The target was a putative Ig domain-containing protein from an unclassified Corynebacterium, and the sequence used may represent just one of its domains. The site was a patch of short strands and their neighboring loops, rich in charged and polar side chains.

Target sequence: MTDKVTVVEGQEADPFDTAKDVPEGGKVEVENLPGGLTVDPETGKVTGIPDKLDWGKDEEERDVTVTVTITDKDGKVVAKEDKVITVQRDTDGDGKPDVTDTDDDGDGATDEEEKEAG

Starting binder, a 93-residue minibinder: SKIDEEFWRRFRRRVKSLYEELAREQRKYRSPREQVRILRRFIEILRELKRKIDRMEEVSPEKRNRAIDILETFIRSLERNERLYERKVRESQ

Predicted structure:
């Protein structure tokens, strides 16, 4: 898996790999994958649109730990590693995560203040 | 064998195609209820493919069983995803 994977709720994720060196005839399984994401069992490639998490009050992103298991053609586990997927909140669904909306409008208000005014 | 190699190539292409089609459908129909329907449909497609492969006597048992194992892994992944969306549907009712 790449060093850092960040996805935005409600937005199509850039495809990313969870595994390297999958042996021929092997398979990849990913536990705790955020809803809306789907893993290719032959390569470990993940695509999809991650769903909204049960966000806490001021939470703008969450690191989700997934467990990647690579099994060879004989059913033997050849790698099992935890990886982190950061899911970013997009409260208004405009495609811009809340993290990047802070202070973007140039009026000095935070993204949270802007939403309260709107 | 040559038959096994051709089977493996076609199988890998079929799985990739199904994965890409699933991804396209999930992007197009985003509600939890639609996600449940899509996931259930693809689970059934994968189960049917598994049954067809199990009957391919011209392919070695080794290659058939390996392909079936990959399909079962795909099915399990989709079943987990489907259960997450089922929960979201229940919570919105």
């Amino acid at each position: 898996m790449t060093d850092k994977v960040t996805v935005v709720e409600g937005q199509e994720a850039d495809p990313f790999d969870t595994a390297k060196d999958v042996p021929e005839g092997g398979k990849v399984e990913v536990e705790n994958l955020p809803g809306g994401l789907t893993v290719d069992p032959e390569t470990g490639k993940v695509t999809g649109i991650p769903d909204k998490l049960d966000w806490g009050k001021d939470e703008e992103e969450r690191d989700v730990t997934v467990t990647v298991t690579i099994t060879d053609k004989d059913g033997k586990v050849v790698a099992k590693e935890d990886k982190v997927i950061t899911v970013q909140r997009d409260t208004d669904g405009d495609g811009k995560p809340d993290v990047t909306d802070t202070d973007d409008d140039g009026d000095g208000a935070t993204d949270e203040e802007e939403k309260e005014a709107g | 064998s040559k038959i096994d190699e051709e089977f493996w190539r076609r199988f890998r292409r079929r799985v990739k195609s199904l994965y890409e089609e699933l991804a396209r459908e999930q992007r197009k129909y985003r509600s939890p209820r639609e996600q449940v329907r899509i996931l259930r449909r693809f689970i059934e497609i994968l189960r049917e493919l598994k049954r067809k492969i199990d009957r391919m006597e011209e392919v070695s048992p080794e290659k058939r069983n390996r392909a079936i194992d990959i399909l079962e892994t795909f099915i399990r992944s989709l079943e987990r995803n489907e259960r997450l969306y089922e929960r979201k549907v229940r919570e919105s009712q």

The binder met the site mainly through helices 1 and 3. All structures and binding effects described here, however plausible, were computed and not measured.

Trial 1 made the change Y19H in helix 1. The tyrosine had rested against target T38, V39, D40 and T47, hydrogen-bonding to the backbone of T38, K45 and T47 and to the T47 side chain. Computed binding went down, and the variant could not be placed reliably on the target. Histidine is shorter and probably could not reproduce the reach of the tyrosine hydroxyl.

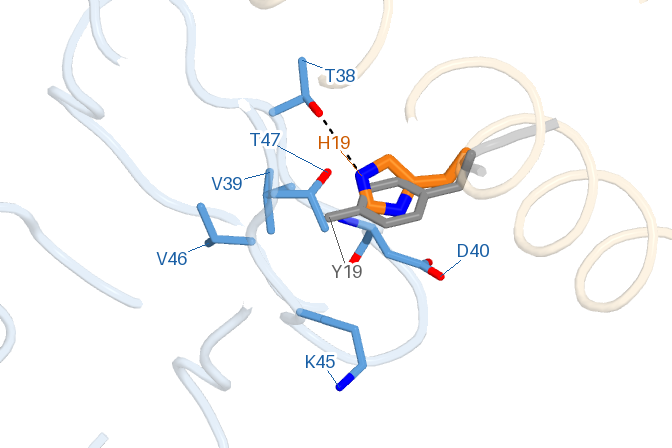
Binder change Y19H near target T38, V39, D40, K45 and T47, with the old side chain gray, the new one orange and target residues blue. Only one of the repeated predictions is pictured each time, with dashes for its possible hydrogen bonds; some don't hold up in repeat predictions, and the text doesn't count them.

Trial 2 tested F74M in helix 3, where the phenylalanine had lain against target P41. The variant was predicted to bind more weakly, and its position on the target was uncertain. Aromatic rings stack well on proline, and a flexible methionine may have been a poor substitute for that flat face.

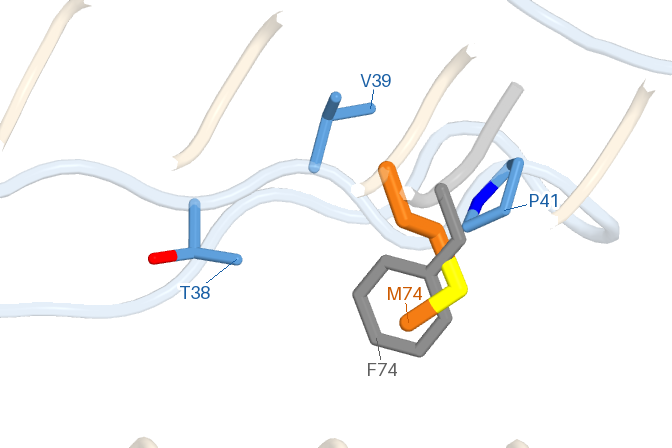
F74M beside target T38, V39 and P41.

Trial 3 combined F74Y/L78V/K88G, all in helix 3. F74 had covered target P41, L78 had grazed T38, and K88 had met D51 and hydrogen-bonded to the K52 backbone. Predicted affinity was lower, with no dependable model of the complex. Glycine removes the lysine side chain and tends to loosen a helix, but its effect could not be separated from the others.

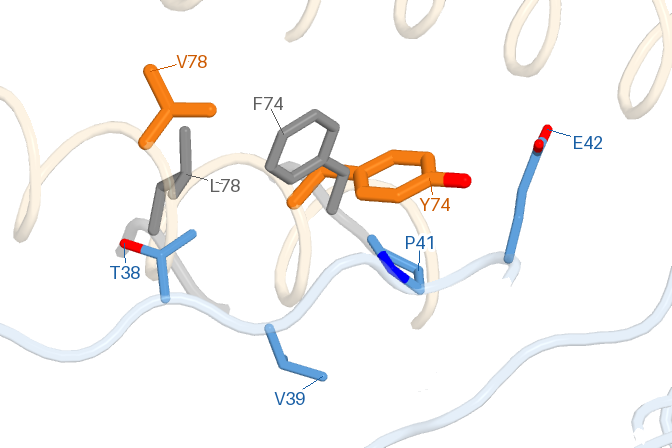
F74Y and L78V with target T38, V39, P41 and E42.

Trial 4 introduced I70V, at a helix 3 residue that had leaned on target P41 and E42. The change was predicted to diminish binding, and no convincing bound arrangement emerged. Valine is one carbon smaller, so it may have left this contact underfilled.

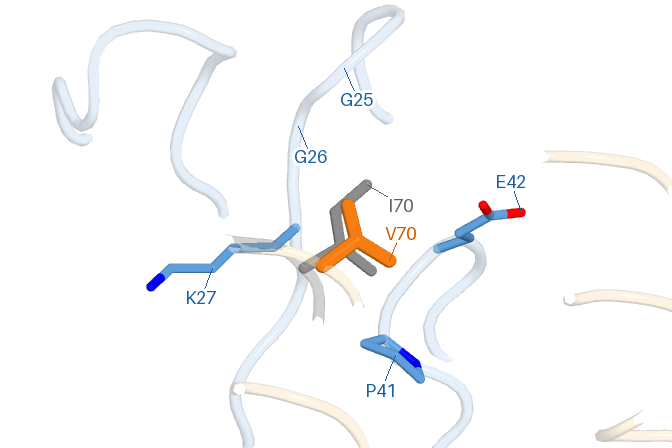
I70V among target G25, K27, P41 and E42.

Trial 5 tried T73I in helix 3. The threonine had hydrogen-bonded to target K27 while touching K27, E29 and P41. Computed binding fell, and the binder's placement was unresolved. Isoleucine is bulkier and lacks a hydroxyl, which probably suited these charged neighbors less well.

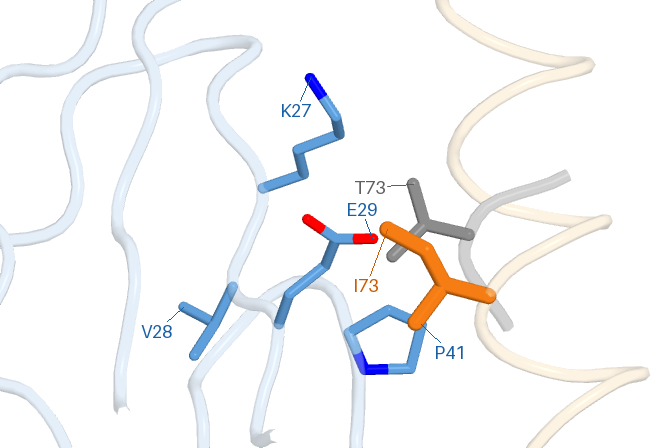
T73I facing target K27, V28, E29 and P41.

Trial 6 brought together R12H/F74I/Y85N. R12 in helix 1 had touched target E42 and F74 had touched P41, while Y85 in helix 3 had lain against G36 and D51 and hydrogen-bonded to the G36 backbone. The variant was predicted to bind more weakly and yielded no trustworthy complex. All three side chains became smaller, and any of them could have been responsible.

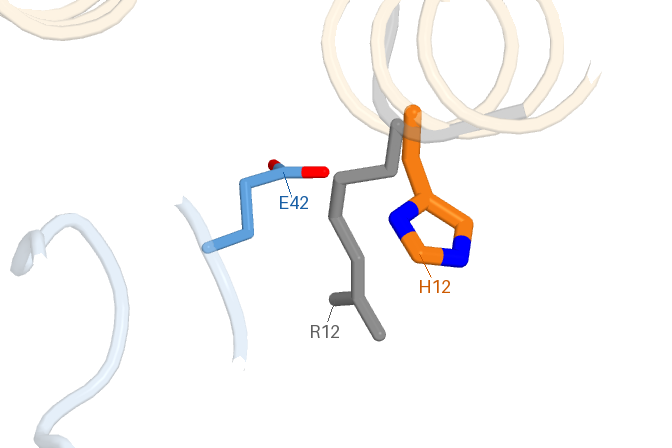
R12H near target E42, with the variant laid onto the earlier design's pose.

Trial 7 tested Y19P/F74E/R76F. Y19 had bonded to the target strands around T38 and T47, F74 had covered P41, and R76 in helix 3 had formed a salt bridge with E29 while lying near the like-charged K27. Predicted affinity dropped, and the binding geometry was left uncertain. Proline disrupts helices, glutamate put a charge at a nonpolar contact and phenylalanine cannot form a salt bridge, so there were several plausible causes.

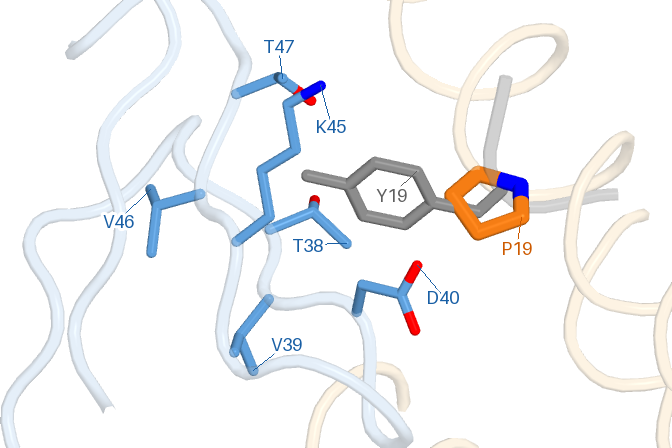
Y19P near target T38, V39, D40, K45 and T47, with the variant laid onto the earlier design's pose.

Trial 8 combined E25L/S77N/R80S. Binder E25 in helix 1 had made no lasting contact with the target, and in helix 3, S77 had only brushed V39 and R80 had only brushed V30. Computed binding went up sharply, and all three changes were carried forward.

N77 hydrogen-bonded to the backbone of target V28 and V30 and nestled against E29 and V39. L25 stayed out of contact, and S80 lightly touched N32. Elsewhere, binder R12 and K16 gained salt bridges to target E42 and D40, and binder R30 bonded to the I49 backbone. Y19 lost its packing and backbone bond with T47, and I70 lost contact with P41. An asparagine amide can both donate and accept hydrogen bonds along a strand edge, which made N77 an attractive explanation, although no variant isolated it.

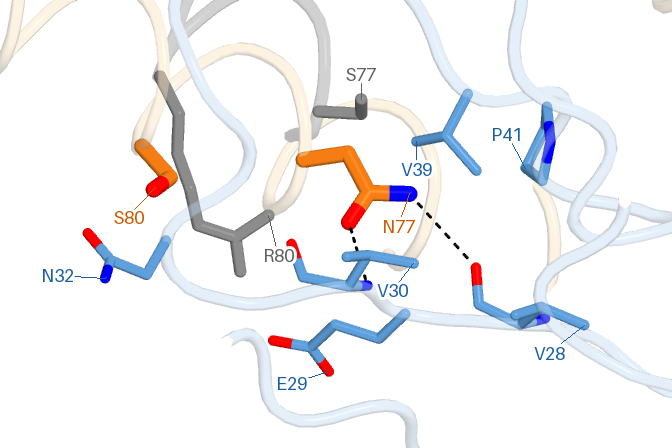
S77N and R80S alongside target V28, E29, V30, N32 and V39.

Trial 9 added D69S in helix 3, where the aspartate had been in contact with target K27. This was predicted to boost binding, and the variant became the best design so far. Serine kept the contact and hydrogen-bonded to K27, while binder R27 gained a hydrogen bond to target T47. The aspartate's salt bridge to K27, present in the starting design, had already disappeared, so a small neutral hydroxyl may have fitted better, particularly against a target that is acidic overall.

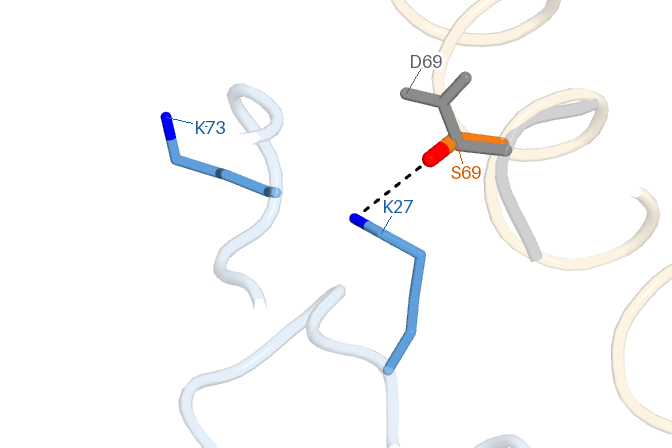
D69S near target K27 and K73.

Trial 10 applied Y19H to the best design so far. Here the tyrosine had touched target T38, V39 and D40 and hydrogen-bonded to T47 and the backbone of T38 and K45. Predicted affinity was much lower. Histidine still touched T38, V39 and D40 but made none of those hydrogen bonds. Binder L22 also lost contact with T38, and binder R27 lost its bond to T47. A ring alone seemed insufficient without the tyrosine's length and hydroxyl.

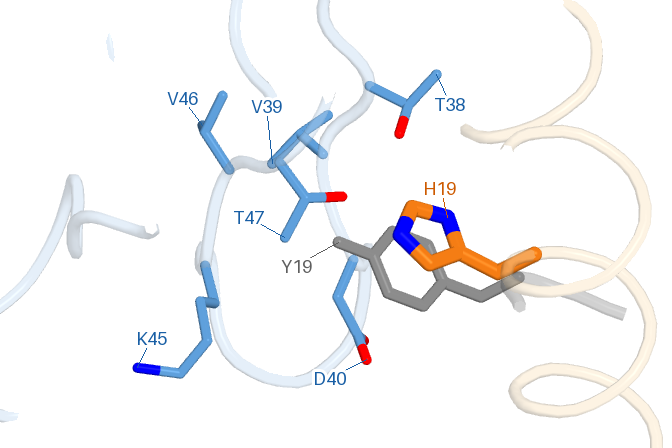
Y19H against target T38, V39, D40, K45 and T47.

Trial 11 tested S69M/F74Y/K88Q. S69 had hydrogen-bonded to target K27, F74 had rested on P41, and K88 had by now formed a salt bridge with D51. The variant was predicted to bind far more weakly and could not be positioned with confidence. Losing the serine hydroxyl, losing the lysine charge or adding a hydroxyl to the ring could each have contributed.

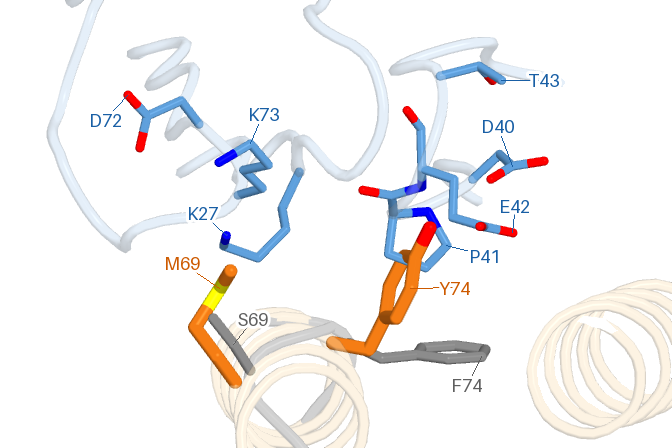
S69M and F74Y near target K27, P41, E42 and K73, with the variant laid onto the earlier design's pose.

Trial 12 made the change R27H in helix 1. The arginine had touched target E12 and I49, forming a salt bridge with E12 and a hydrogen bond with T47. Computed binding went down steeply. Histidine lay against G48 and I49 but kept neither polar interaction, probably because it is shorter and mostly uncharged.

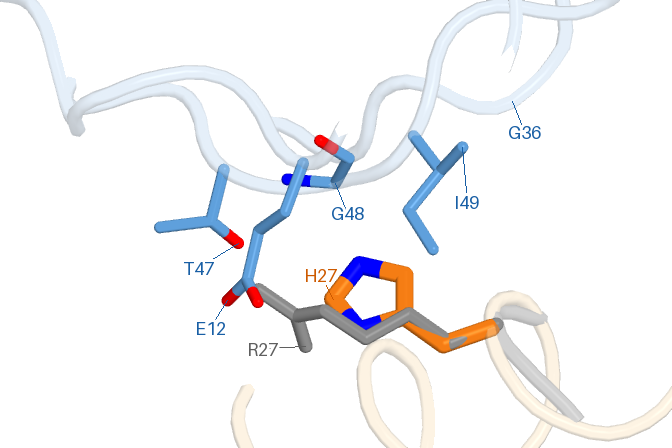
R27H among target E12, T47, G48 and I49.

Trial 13 combined Y19H/R76K/L84H. Y19 had bonded to target T38, K45 and T47, R76 had lain along E29 in a salt bridge, and L84 in helix 3 had skimmed L33 and G35. Together the changes were predicted to diminish binding greatly.

This time H19 hydrogen-bonded to target T38, T47 and the D40 backbone. K76 kept the salt bridge without the packing, and H84 touched G35 and bonded to D51. However, binder R27 lost its contacts with T47 and I49, binder R30 lost its bond to I49, and binder E62 came near the like-charged target D74. The new bonds apparently did not make up for the disturbance elsewhere, though no single change could be blamed.

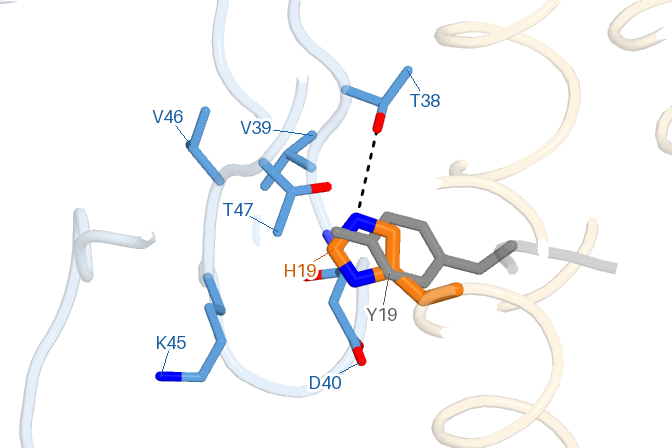
Y19H beside target T38, V39, D40, K45 and T47.

Trial 14 tried S69A/F74W/N77V. S69 had hydrogen-bonded to target K27, F74 had covered P41, and N77 had bonded to the backbone of V28 and V30. Predicted affinity was far lower, and no reliable complex was obtained. Alanine and valine side chains cannot make those bonds, and tryptophan may have crowded the proline, but the three effects were entangled.

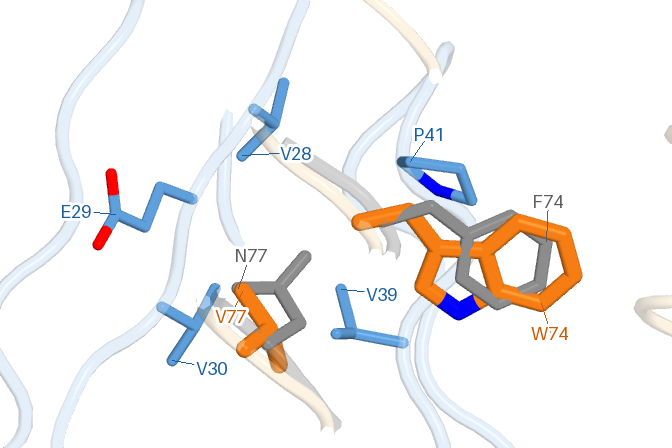
N77V and F74W near target V28, E29, V30, V39 and P41, with the variant laid onto the earlier design's pose.

Trial 15 tested L84H alone, replacing a leucine in only glancing contact with target L33 and G35. The variant was predicted to bind much more weakly, with no clear placement on the target. Such light contacts did not explain the size of the loss. Leucine may have helped stabilize the binder's own helix, and this change could also have contributed to the result of trial 13.

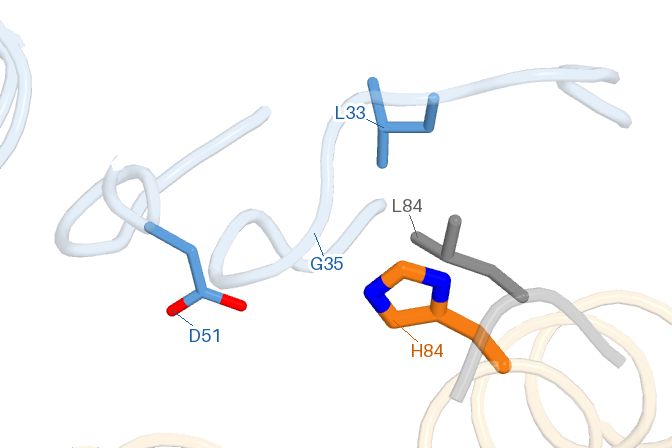
L84H near target L33, G35 and D51.

Trial 16 introduced R76M, where the arginine had both lain against target E29 and paired with its charge. Computed binding fell substantially. Methionine preserved the contact but not the salt bridge. Binder R27 lost its bond to T47, while binder R66 gained a contact with target G25. The positive charge probably mattered here, although trial 13 suggested that keeping it could not offset other changes.

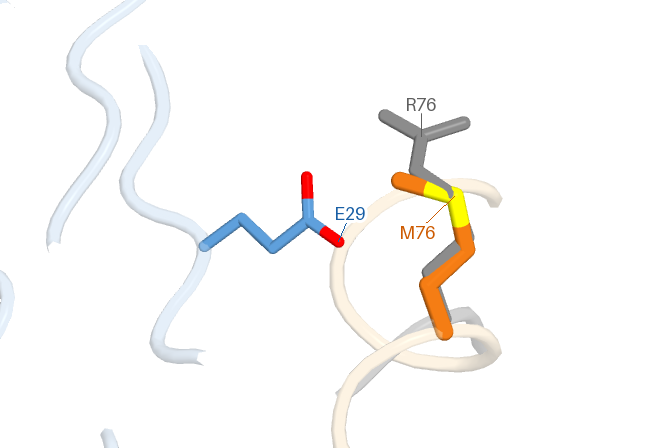
R76M next to target E29.

The best design overall came from trial 9 and carried E25L/D69S/S77N/R80S. It was predicted to bind far more tightly than the starting design, with a confidently modelled interface.

Final binder sequence: SKIDEEFWRRFRRRVKSLYEELARLQRKYRSPREQVRILRRFIEILRELKRKIDRMEEVSPEKRNRAISILETFIRNLESNERLYERKVRESQ

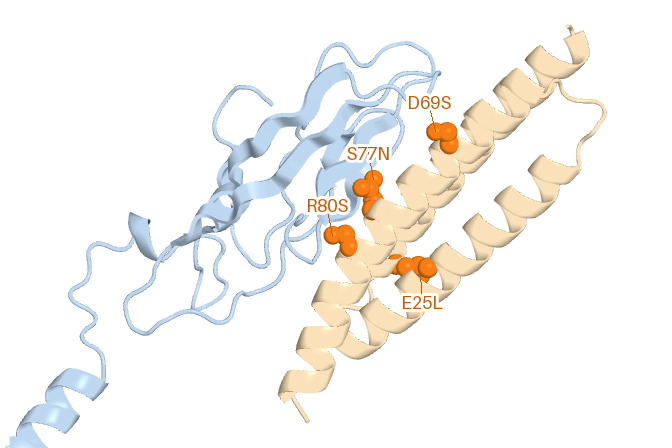
The whole final complex, with the target pale blue, the binder pale orange and side chains that differ from the start shown as orange spheres.

For this target, the predictions favored polar side chains able to reach exposed backbone. These were binder Y19 at target T38 and K45, binder N77 at V28 and V30, and binder Y85 at G36, although only Y19 was tested alone. They also favored long, positive side chains opposite the acidic residues, most clearly binder R27 at target E12 and binder R76 at E29. Binder R12 paired similarly with E42, and binder R30 and K88 with D51, though their separate contributions were not established.

Around target K27 and P41, the preferred binder residues were small hydroxyl-bearing ones at 69 and 73, isoleucine at 70 and phenylalanine at 74. The predictions argued against histidine at binder positions 19, 27 or 84, against removing the charge at 76, and against valine at 70, isoleucine at 73 or methionine at 74. Every variant that replaced F74 had lower predicted affinity, although most carried other changes too.